Biochemist: The target is a YCII-related domain-containing protein from Agaricomycetes: MSAASTADCAPKKHLFMVYAPDKTEEGTLARRLAVREQHLAASKPRHESGLTRVGGMFTTPEGVTSPDAPKHMLGSLMIYEAESIEQVKEIIENDIYYTSGVWDPARMVIAPFFTGHPI

The starting nanobody, numbered sequentially along its chain, is: QVQLVESGGGLVQAGGSLRLSCAASGRTFSTYVMGWFRQAPGKERESVAAISISGGSAHYADSVKGRFTISRDNSKNTVYLQMNSLKPEDTAVYYCAAVSEKDVDGDGLKFYWGQGTQVTVSS

Modelled complex:
């Protein structure tokens, strides 16, 4: 921006992907069940505002081998449209699935996401 | 598919105890994570406790930790909620729920719900 400009630059938003696998220990699904409503309630405003562009769960590959194949849940996948990676990290680290130990921080990936086609 | 029937609710004085039972019908009880939920009038349904398939791991809402104990008996296809030191704010309809690691419904986990049992705690 020139030194003579009085216009503020609008914040630029970017896409970020979050790969959030669940812990593999036996009690993890029970923990997810116990805190699920809190997680969904906190997530709802982000879905409604469009900050969350994609949100869902992922499974083992067997889940798509037939219409009735069993699906074994492995974790969560999100794509956020946010101003910074720090904003996304704050959302994730304050999520009850993170703080209660449903998601596995050691395997989690948070990264900028660039696509050739709009989502 | 599983069907769940809760029992053991009732009226109790503050400081008292109740034990809820949830009898499951179906061949696959031992494949479900089991939980207890409650809904007070005018409030959203909230989780209370959940127990792993083996019974080796139990988890509780902060409001009931140290007072409530979830347990399961896979030989009787039953899950229990022992509620001690009851408070008026524990008044609610209590629901049993089952979810399988292998059962999902469209875009999420598949829940099987009981009909609920009323718990009323008088001051």
């Amino acid at each position: 921006m020139s030194a003579a400009s009085t216009a503020d630059c609008a914040p630029k938003k970017h896409l970020f992907m979050v790969y959030a696998p669940d812990k593999t220990e036996e009690g993890t699904l029970a923990r997810r069940l116990a805190v699920r409503e809190q997680h969904l309630a906190a997530s709802k405003p982000r879905h409604e505002s469009g900050l969350t562009r994609v949100g869902g769960m992922f499974t083992t590959p067997e889940g798509v081998t037939s219409p009735d194949a069993p699906k074994h849940m492995l974790g969560s996948l999100m794509i956020y449209e946010a101003e910074s990676i720090e904003q996304v990290k704050e959302i994730i680290e304050n999520d009850i699935y993170y703080t209660s130990g449903v998601w596995d921080p050691a395997r989690m990936v948070i990264a900028p996401f660039f696509t050739g086609h709009p989502i | 598919q599983v069907q769940l029937v809760e029992s053991g609710g009732g009226l109790v004085q503050a400081g008292g105890s109740l034990r809820l039972s949830c009898a499951a019908s179906g061949r696959t009880f031992s494949t479900y994570v089991m939980g207890w939920f409650r809904q007070a009038p005018g409030k959203e349904r909230e989780s209370v406790a959940a127990i792993s398939i083996s019974g080796g791991s139990a988890h509780y809402a902060d409001s009931v930790k140290g007072r409530f104990t979830i347990s399961r008996d896979n030989s009787k296809n039953t899950v229990y909620l022992q509620m001690n030191s009851l408070k008026p704010e524990d008044t609610a309809v209590y629901y049993c729920a089952a979810v399988s690691e292998k059962d999902v419904d469209g875009d999420g986990l598949k829940f099987y719900w009981g009909q609920g049992t009323q718990v009323t705690v008088s001051s």

Structural biologist: All structures and changes in binding here are computed predictions, and none has been confirmed by measurement.

Biochemist: What happens in the first round, with Ser52 to Trp in the binder's CDR2?

Structural biologist: Predicted binding is reduced. Neither version settles into a reliable pose, so contacts cannot say why. The starting design remains the current lead.

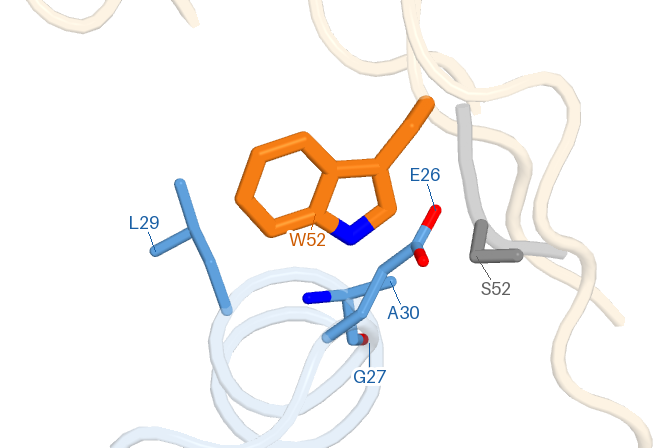
Ser52 to Trp near the target's Glu26 and Leu29, with the old side chain gray, the new one orange and target residues blue. Dashes in these pictures mark polar contacts in a single prediction; the description keeps to bonds found in a majority of the models.

Biochemist: And Lys102 to Arg, in CDR3?

Structural biologist: Predicted affinity increases, making this the current lead. A well-defined pose now appears, with Arg102 resting against the target's Pro70 and His72 and forming a backbone-to-backbone hydrogen bond with its Lys71. The charge is the same, so arginine's broad, flat tip may be what suits this loop.

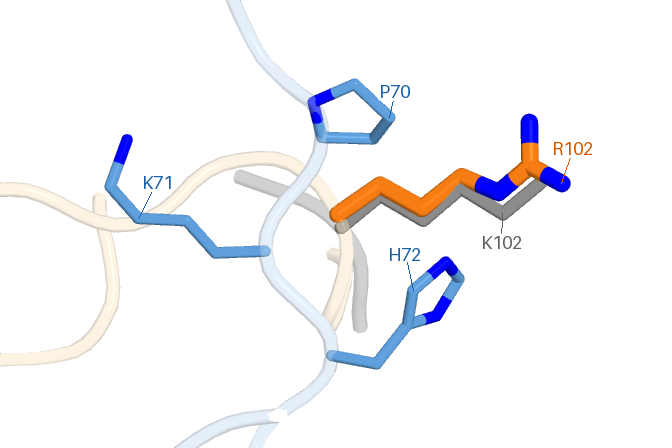
Lys102 to Arg beside the target's Pro70, Lys71 and His72.

Biochemist: What about Ser52 to Arg?

Structural biologist: Predicted binding is essentially unchanged, so serine stays. Ser52 hydrogen bonds to the target's Glu26, whereas arginine only lies against it, despite the opposite charge. The binder's Tyr32 gains hydrogen bonds to the target's Lys71 and His72, but its Ser54, His59 and Val99 each lose a contact. The gains and losses may cancel.

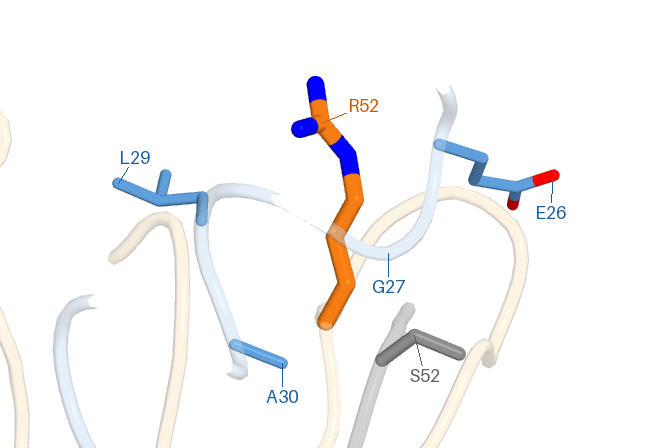
Ser52 to Arg with the target's Glu26, Gly27, Leu29 and Ala30.

Biochemist: How do Ile53 to Val and His59 to Arg in CDR2 fare together with Val99 to Tyr in CDR3?

Structural biologist: Predicted binding is much weaker, and all three are dropped. In the current lead, Ile53 makes a backbone hydrogen bond to the target's Glu26, His59 touches the target's Ala30 and Arg31, and Val99 meets its Leu29 and Leu33. The variant has no dependable pose. Larger side chains might crowd that helix, but no single substitution can be blamed.

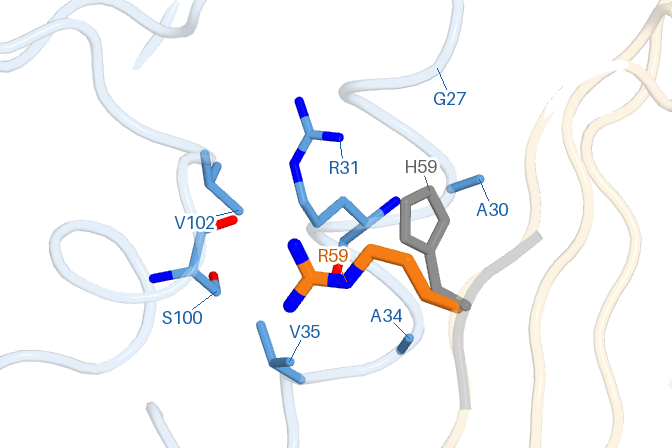
His59 to Arg, overlaid on the current lead's pose, near the target's Ala30, Arg31 and Ala34.

Biochemist: What does Leu109 to Phe do in CDR3?

Structural biologist: It is predicted to be harmful, so leucine stays. Both side chains contact the target's Leu29 and Met73, and the ring also reaches its Arg32. However, the binder's Val99 loses its contact with Leu29, suggesting that the rigid ring disturbs the neighboring packing.

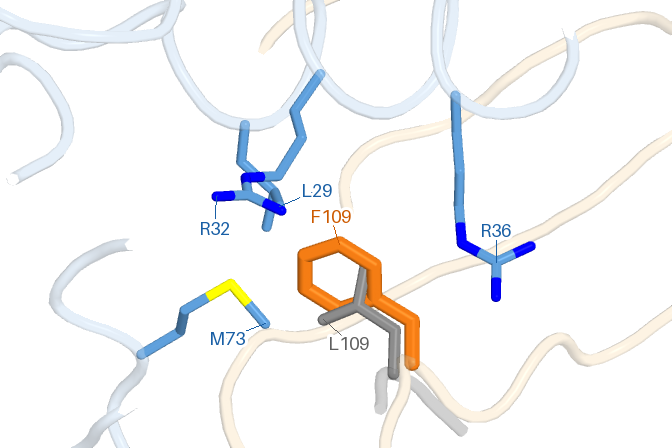
Leu109 to Phe among the target's Leu29, Arg32, Arg36 and Met73.

Biochemist: And Ile53 to Arg?

Structural biologist: This is expected to reduce affinity and is not kept. Ile53 bonds to the target's Glu26 through its backbone, which arginine could also do in principle. Yet the pose becomes uncertain, leaving the cause unclear.

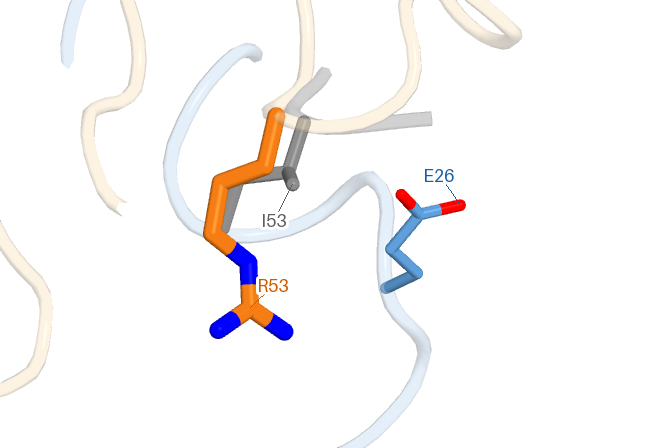
Ile53 to Arg near the target's Glu26.

Biochemist: How does Ser52 to Asp turn out?

Structural biologist: Predicted affinity decreases, and serine is retained. Its hydrogen bond to the target's Glu26 gives way to a negative charge pressed close to that glutamate, so repulsion is a likely cause. The binder's Val99 also loses touch with the target's Leu29.

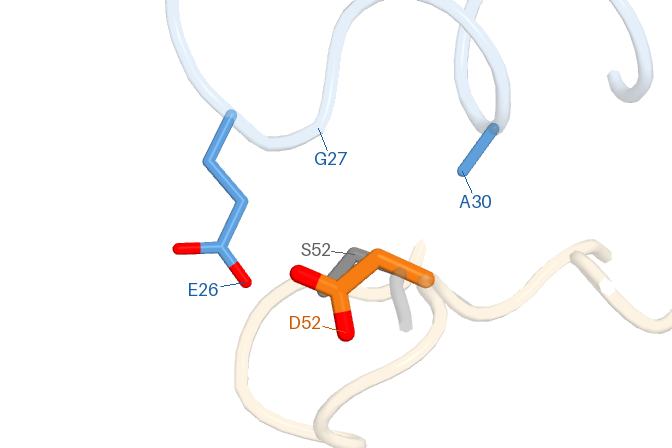
Ser52 to Asp with the target's Glu26, Gly27 and Ala30.

Biochemist: What comes of Ser100 to Ala, in CDR3?

Structural biologist: Predicted binding is weaker, so the current lead stands. Ser100 only grazes the target's Leu29, yet with alanine no reliable pose emerges. So slight a contact does not explain this; perhaps the hydroxyl helps shape CDR3.

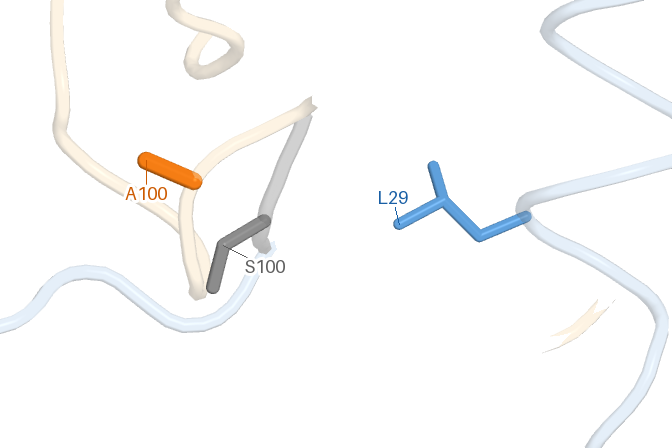
Ser100 to Ala, overlaid on the current lead's pose, near the target's Leu29.

Biochemist: And Arg102 to Tyr?

Structural biologist: It is predicted to be harmless but no real gain, so arginine stays. Tyrosine keeps the packing against the target's Pro70 and His72 and the backbone bond with its Lys71. A large, flat group seems to matter more here than positive charge.

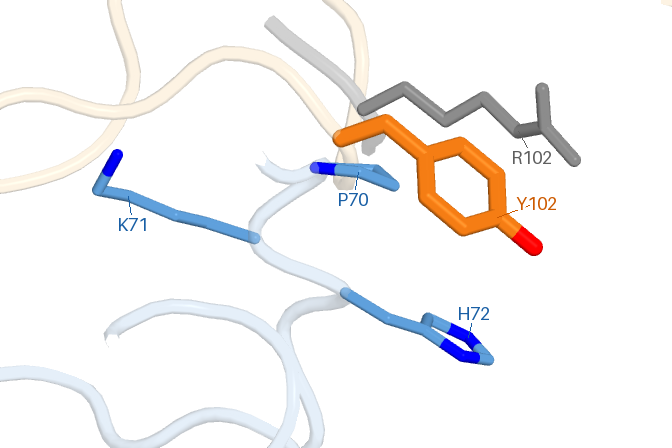
Arg102 to Tyr beside the target's Pro70, Lys71 and His72.

Biochemist: What about Ser57 to Ala in CDR2, combined with Val99 to Leu and Phe111 to Tyr in CDR3?

Structural biologist: Predicted binding is improved, and all three enter the current lead. Ser57 only brushed the target's Gly27, while alanine sits against its Glu26. Leu99 keeps valine's partners, the target's Leu29 and Leu33, and Tyr111 keeps phenylalanine's, Leu33 and Arg36.

Nearby contacts shift too. The binder's His59 moves from the target's Ala30 to Ala34, and its Ser52 and Glu101 gain packing, while its Ala50 and Arg102 lose some. These modest substitutions may give a snugger fit along the helix, but the credit cannot be divided.

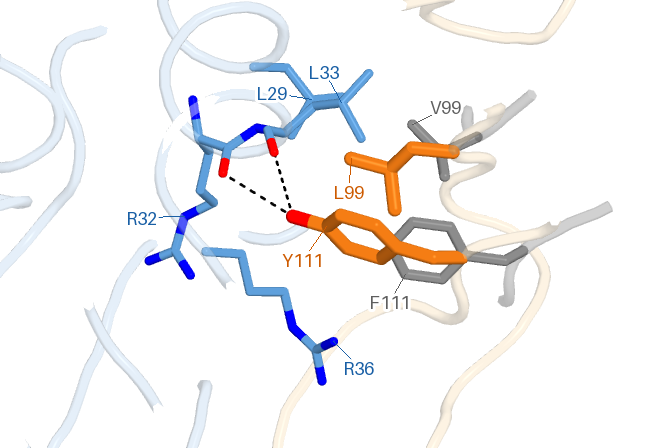
Phe111 to Tyr and Val99 to Leu against the target's Leu29, Arg32, Leu33 and Arg36.

Biochemist: How does Arg102 to Asp do?

Structural biologist: Predicted binding is reduced, and arginine remains. Both residues touch the target's Pro70, so the contacts offer little explanation. Aspartate lacks the broad surface of arginine or tyrosine, and its charge may be unwelcome on a target loop that carries Asp68.

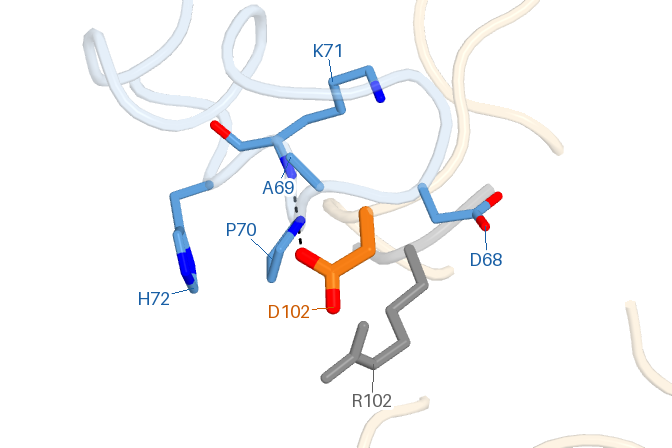
Arg102 to Asp beside the target's loop from Asp68 to His72.

Biochemist: And Ser54 to Arg, in CDR2?

Structural biologist: Predicted affinity stays about the same, so serine is kept. Its hydrogen bond to the target's Glu26 is replaced by a glancing contact. Either that bond contributes little or a loose charge attraction makes up for it.

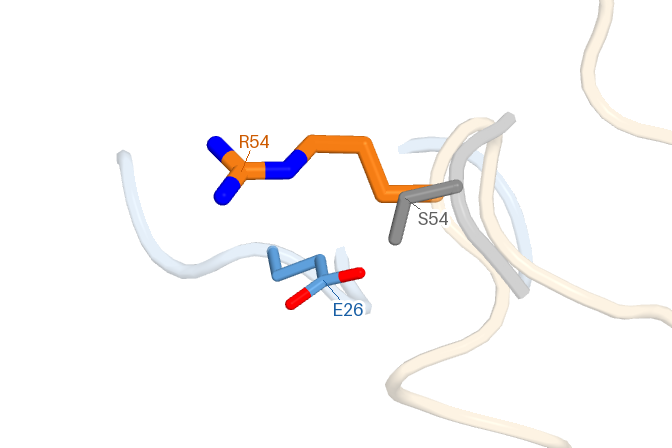
Ser54 to Arg near the target's Glu26.

Biochemist: What does Ile53 to Arg do in the present background?

Structural biologist: It is expected to enhance affinity and joins the current lead. Ile53 has no stable target contact by now, and arginine just skims the target's Leu29. The binder's Arg102 gains a backbone hydrogen bond to the target's Lys71, while its Trp113 loses contact with the target's Glu37.

These contacts do not readily explain the gain. The same substitution was predicted to be harmful before positions 57, 99 and 111 changed, so its effect appears to depend on the surrounding sequence.

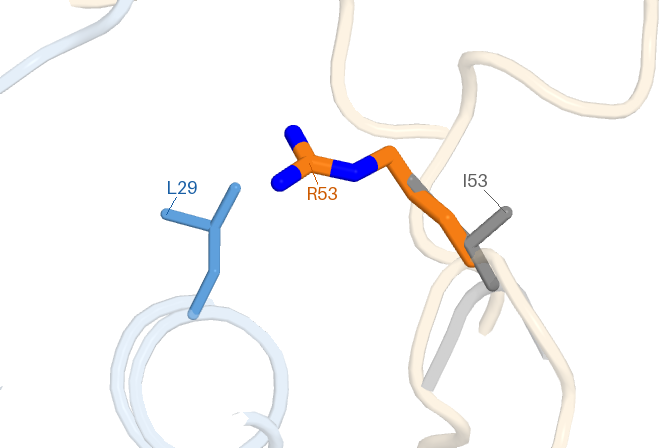
Ile53 to Arg near the target's Leu29.

Biochemist: What about Val33 to Asp, in the binder's CDR1?

Structural biologist: Predicted affinity decreases, so valine stays. It nestles against the target's Leu29, Ala30 and Leu33. Aspartate keeps Leu29 and hydrogen bonds to the Ala30 backbone, but gives up Leu33. The binder's Gly56 also loses a backbone bond to the target's Glu26, although its Trp113 regains the target's Glu37. Placing a charge on this nonpolar patch probably costs more than the new contacts repay.

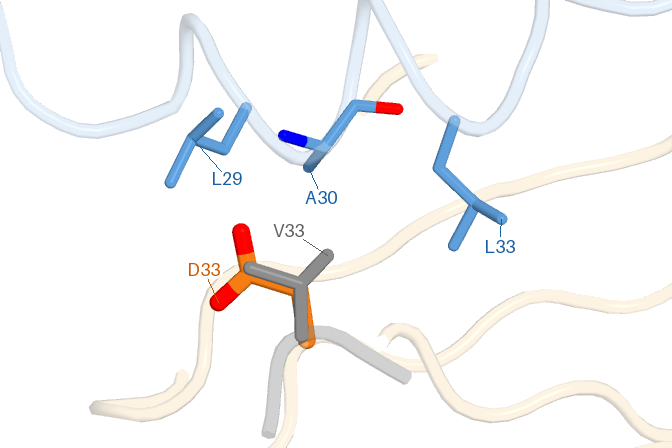
Val33 to Asp against the target's Leu29, Ala30 and Leu33.

Biochemist: And Glu101 to Phe, in CDR3?

Structural biologist: Predicted binding is stronger, and this becomes the current lead. Both residues lie against the target's Pro70 and share a backbone bond with its Lys71, but an aromatic ring plausibly suits proline better than a carboxylate does. The binder's Asp105 and Leu109 gain backbone hydrogen bonds to the target's Arg36, while its Arg102 lets go of the target's Asp68 and Pro70.

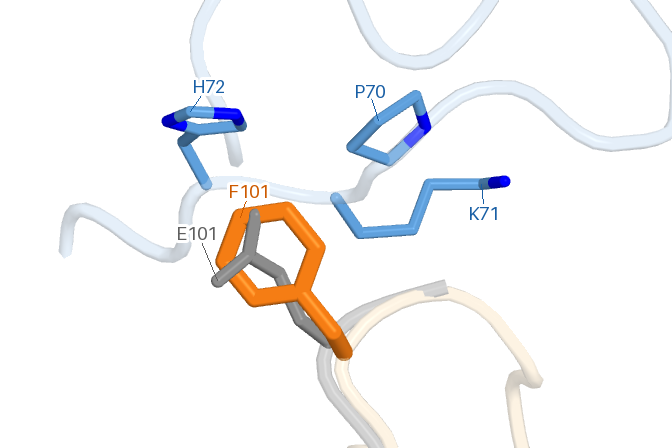
Glu101 to Phe beside the target's Pro70, Lys71 and His72.

Biochemist: Which design is best overall?

Structural biologist: That last one, carrying Arg53, Ala57, Leu99, Phe101, Arg102 and Tyr111. Its predicted binding is far stronger than that of the starting design, and its modelled interface is well defined.

Its sequence is: QVQLVESGGGLVQAGGSLRLSCAASGRTFSTYVMGWFRQAPGKERESVAAISRSGGAAHYADSVKGRFTISRDNSKNTVYLQMNSLKPEDTAVYYCAALSFRDVDGDGLKYYWGQGTQVTVSS

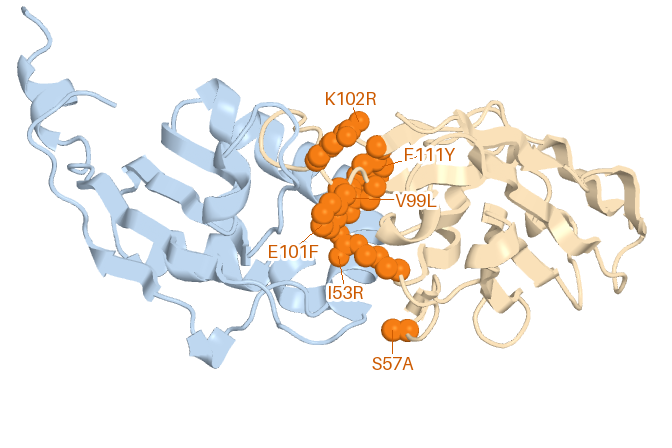
The final complex, with the target pale blue, the binder pale orange and side chains that differ from the start as orange spheres.

Biochemist: So what does this target want from a binder?

Structural biologist: The predictions favor nonpolar cover for the target's helix at Leu29, Ala30 and Leu33, supplied by the binder's Val33, Phe37, Ala50, Leu99 and Tyr111. Along the target's Pro70 and Lys71, they favor backbone hydrogen bonds, with an aromatic ring at binder position 101 and arginine or tyrosine at 102. The binder's Val104 and Leu109 add packing on the target's Met57 and Lys71.

Polar contacts surround this core. The binder's Ser52 and Ser54 hydrogen bond to the target's Glu26, though arginine is tolerated at either position. The binder's Asp107 and framework Arg45 form salt bridges with the target's Arg36 and Glu37 respectively, although neither was varied.

The predictions argue against aspartate at binder positions 33, 52 and 102, phenylalanine at 109, alanine at 100 and, in the starting background, tryptophan at 52. They favor arginine at 53 only once Ala57, Leu99 and Tyr111 are in place.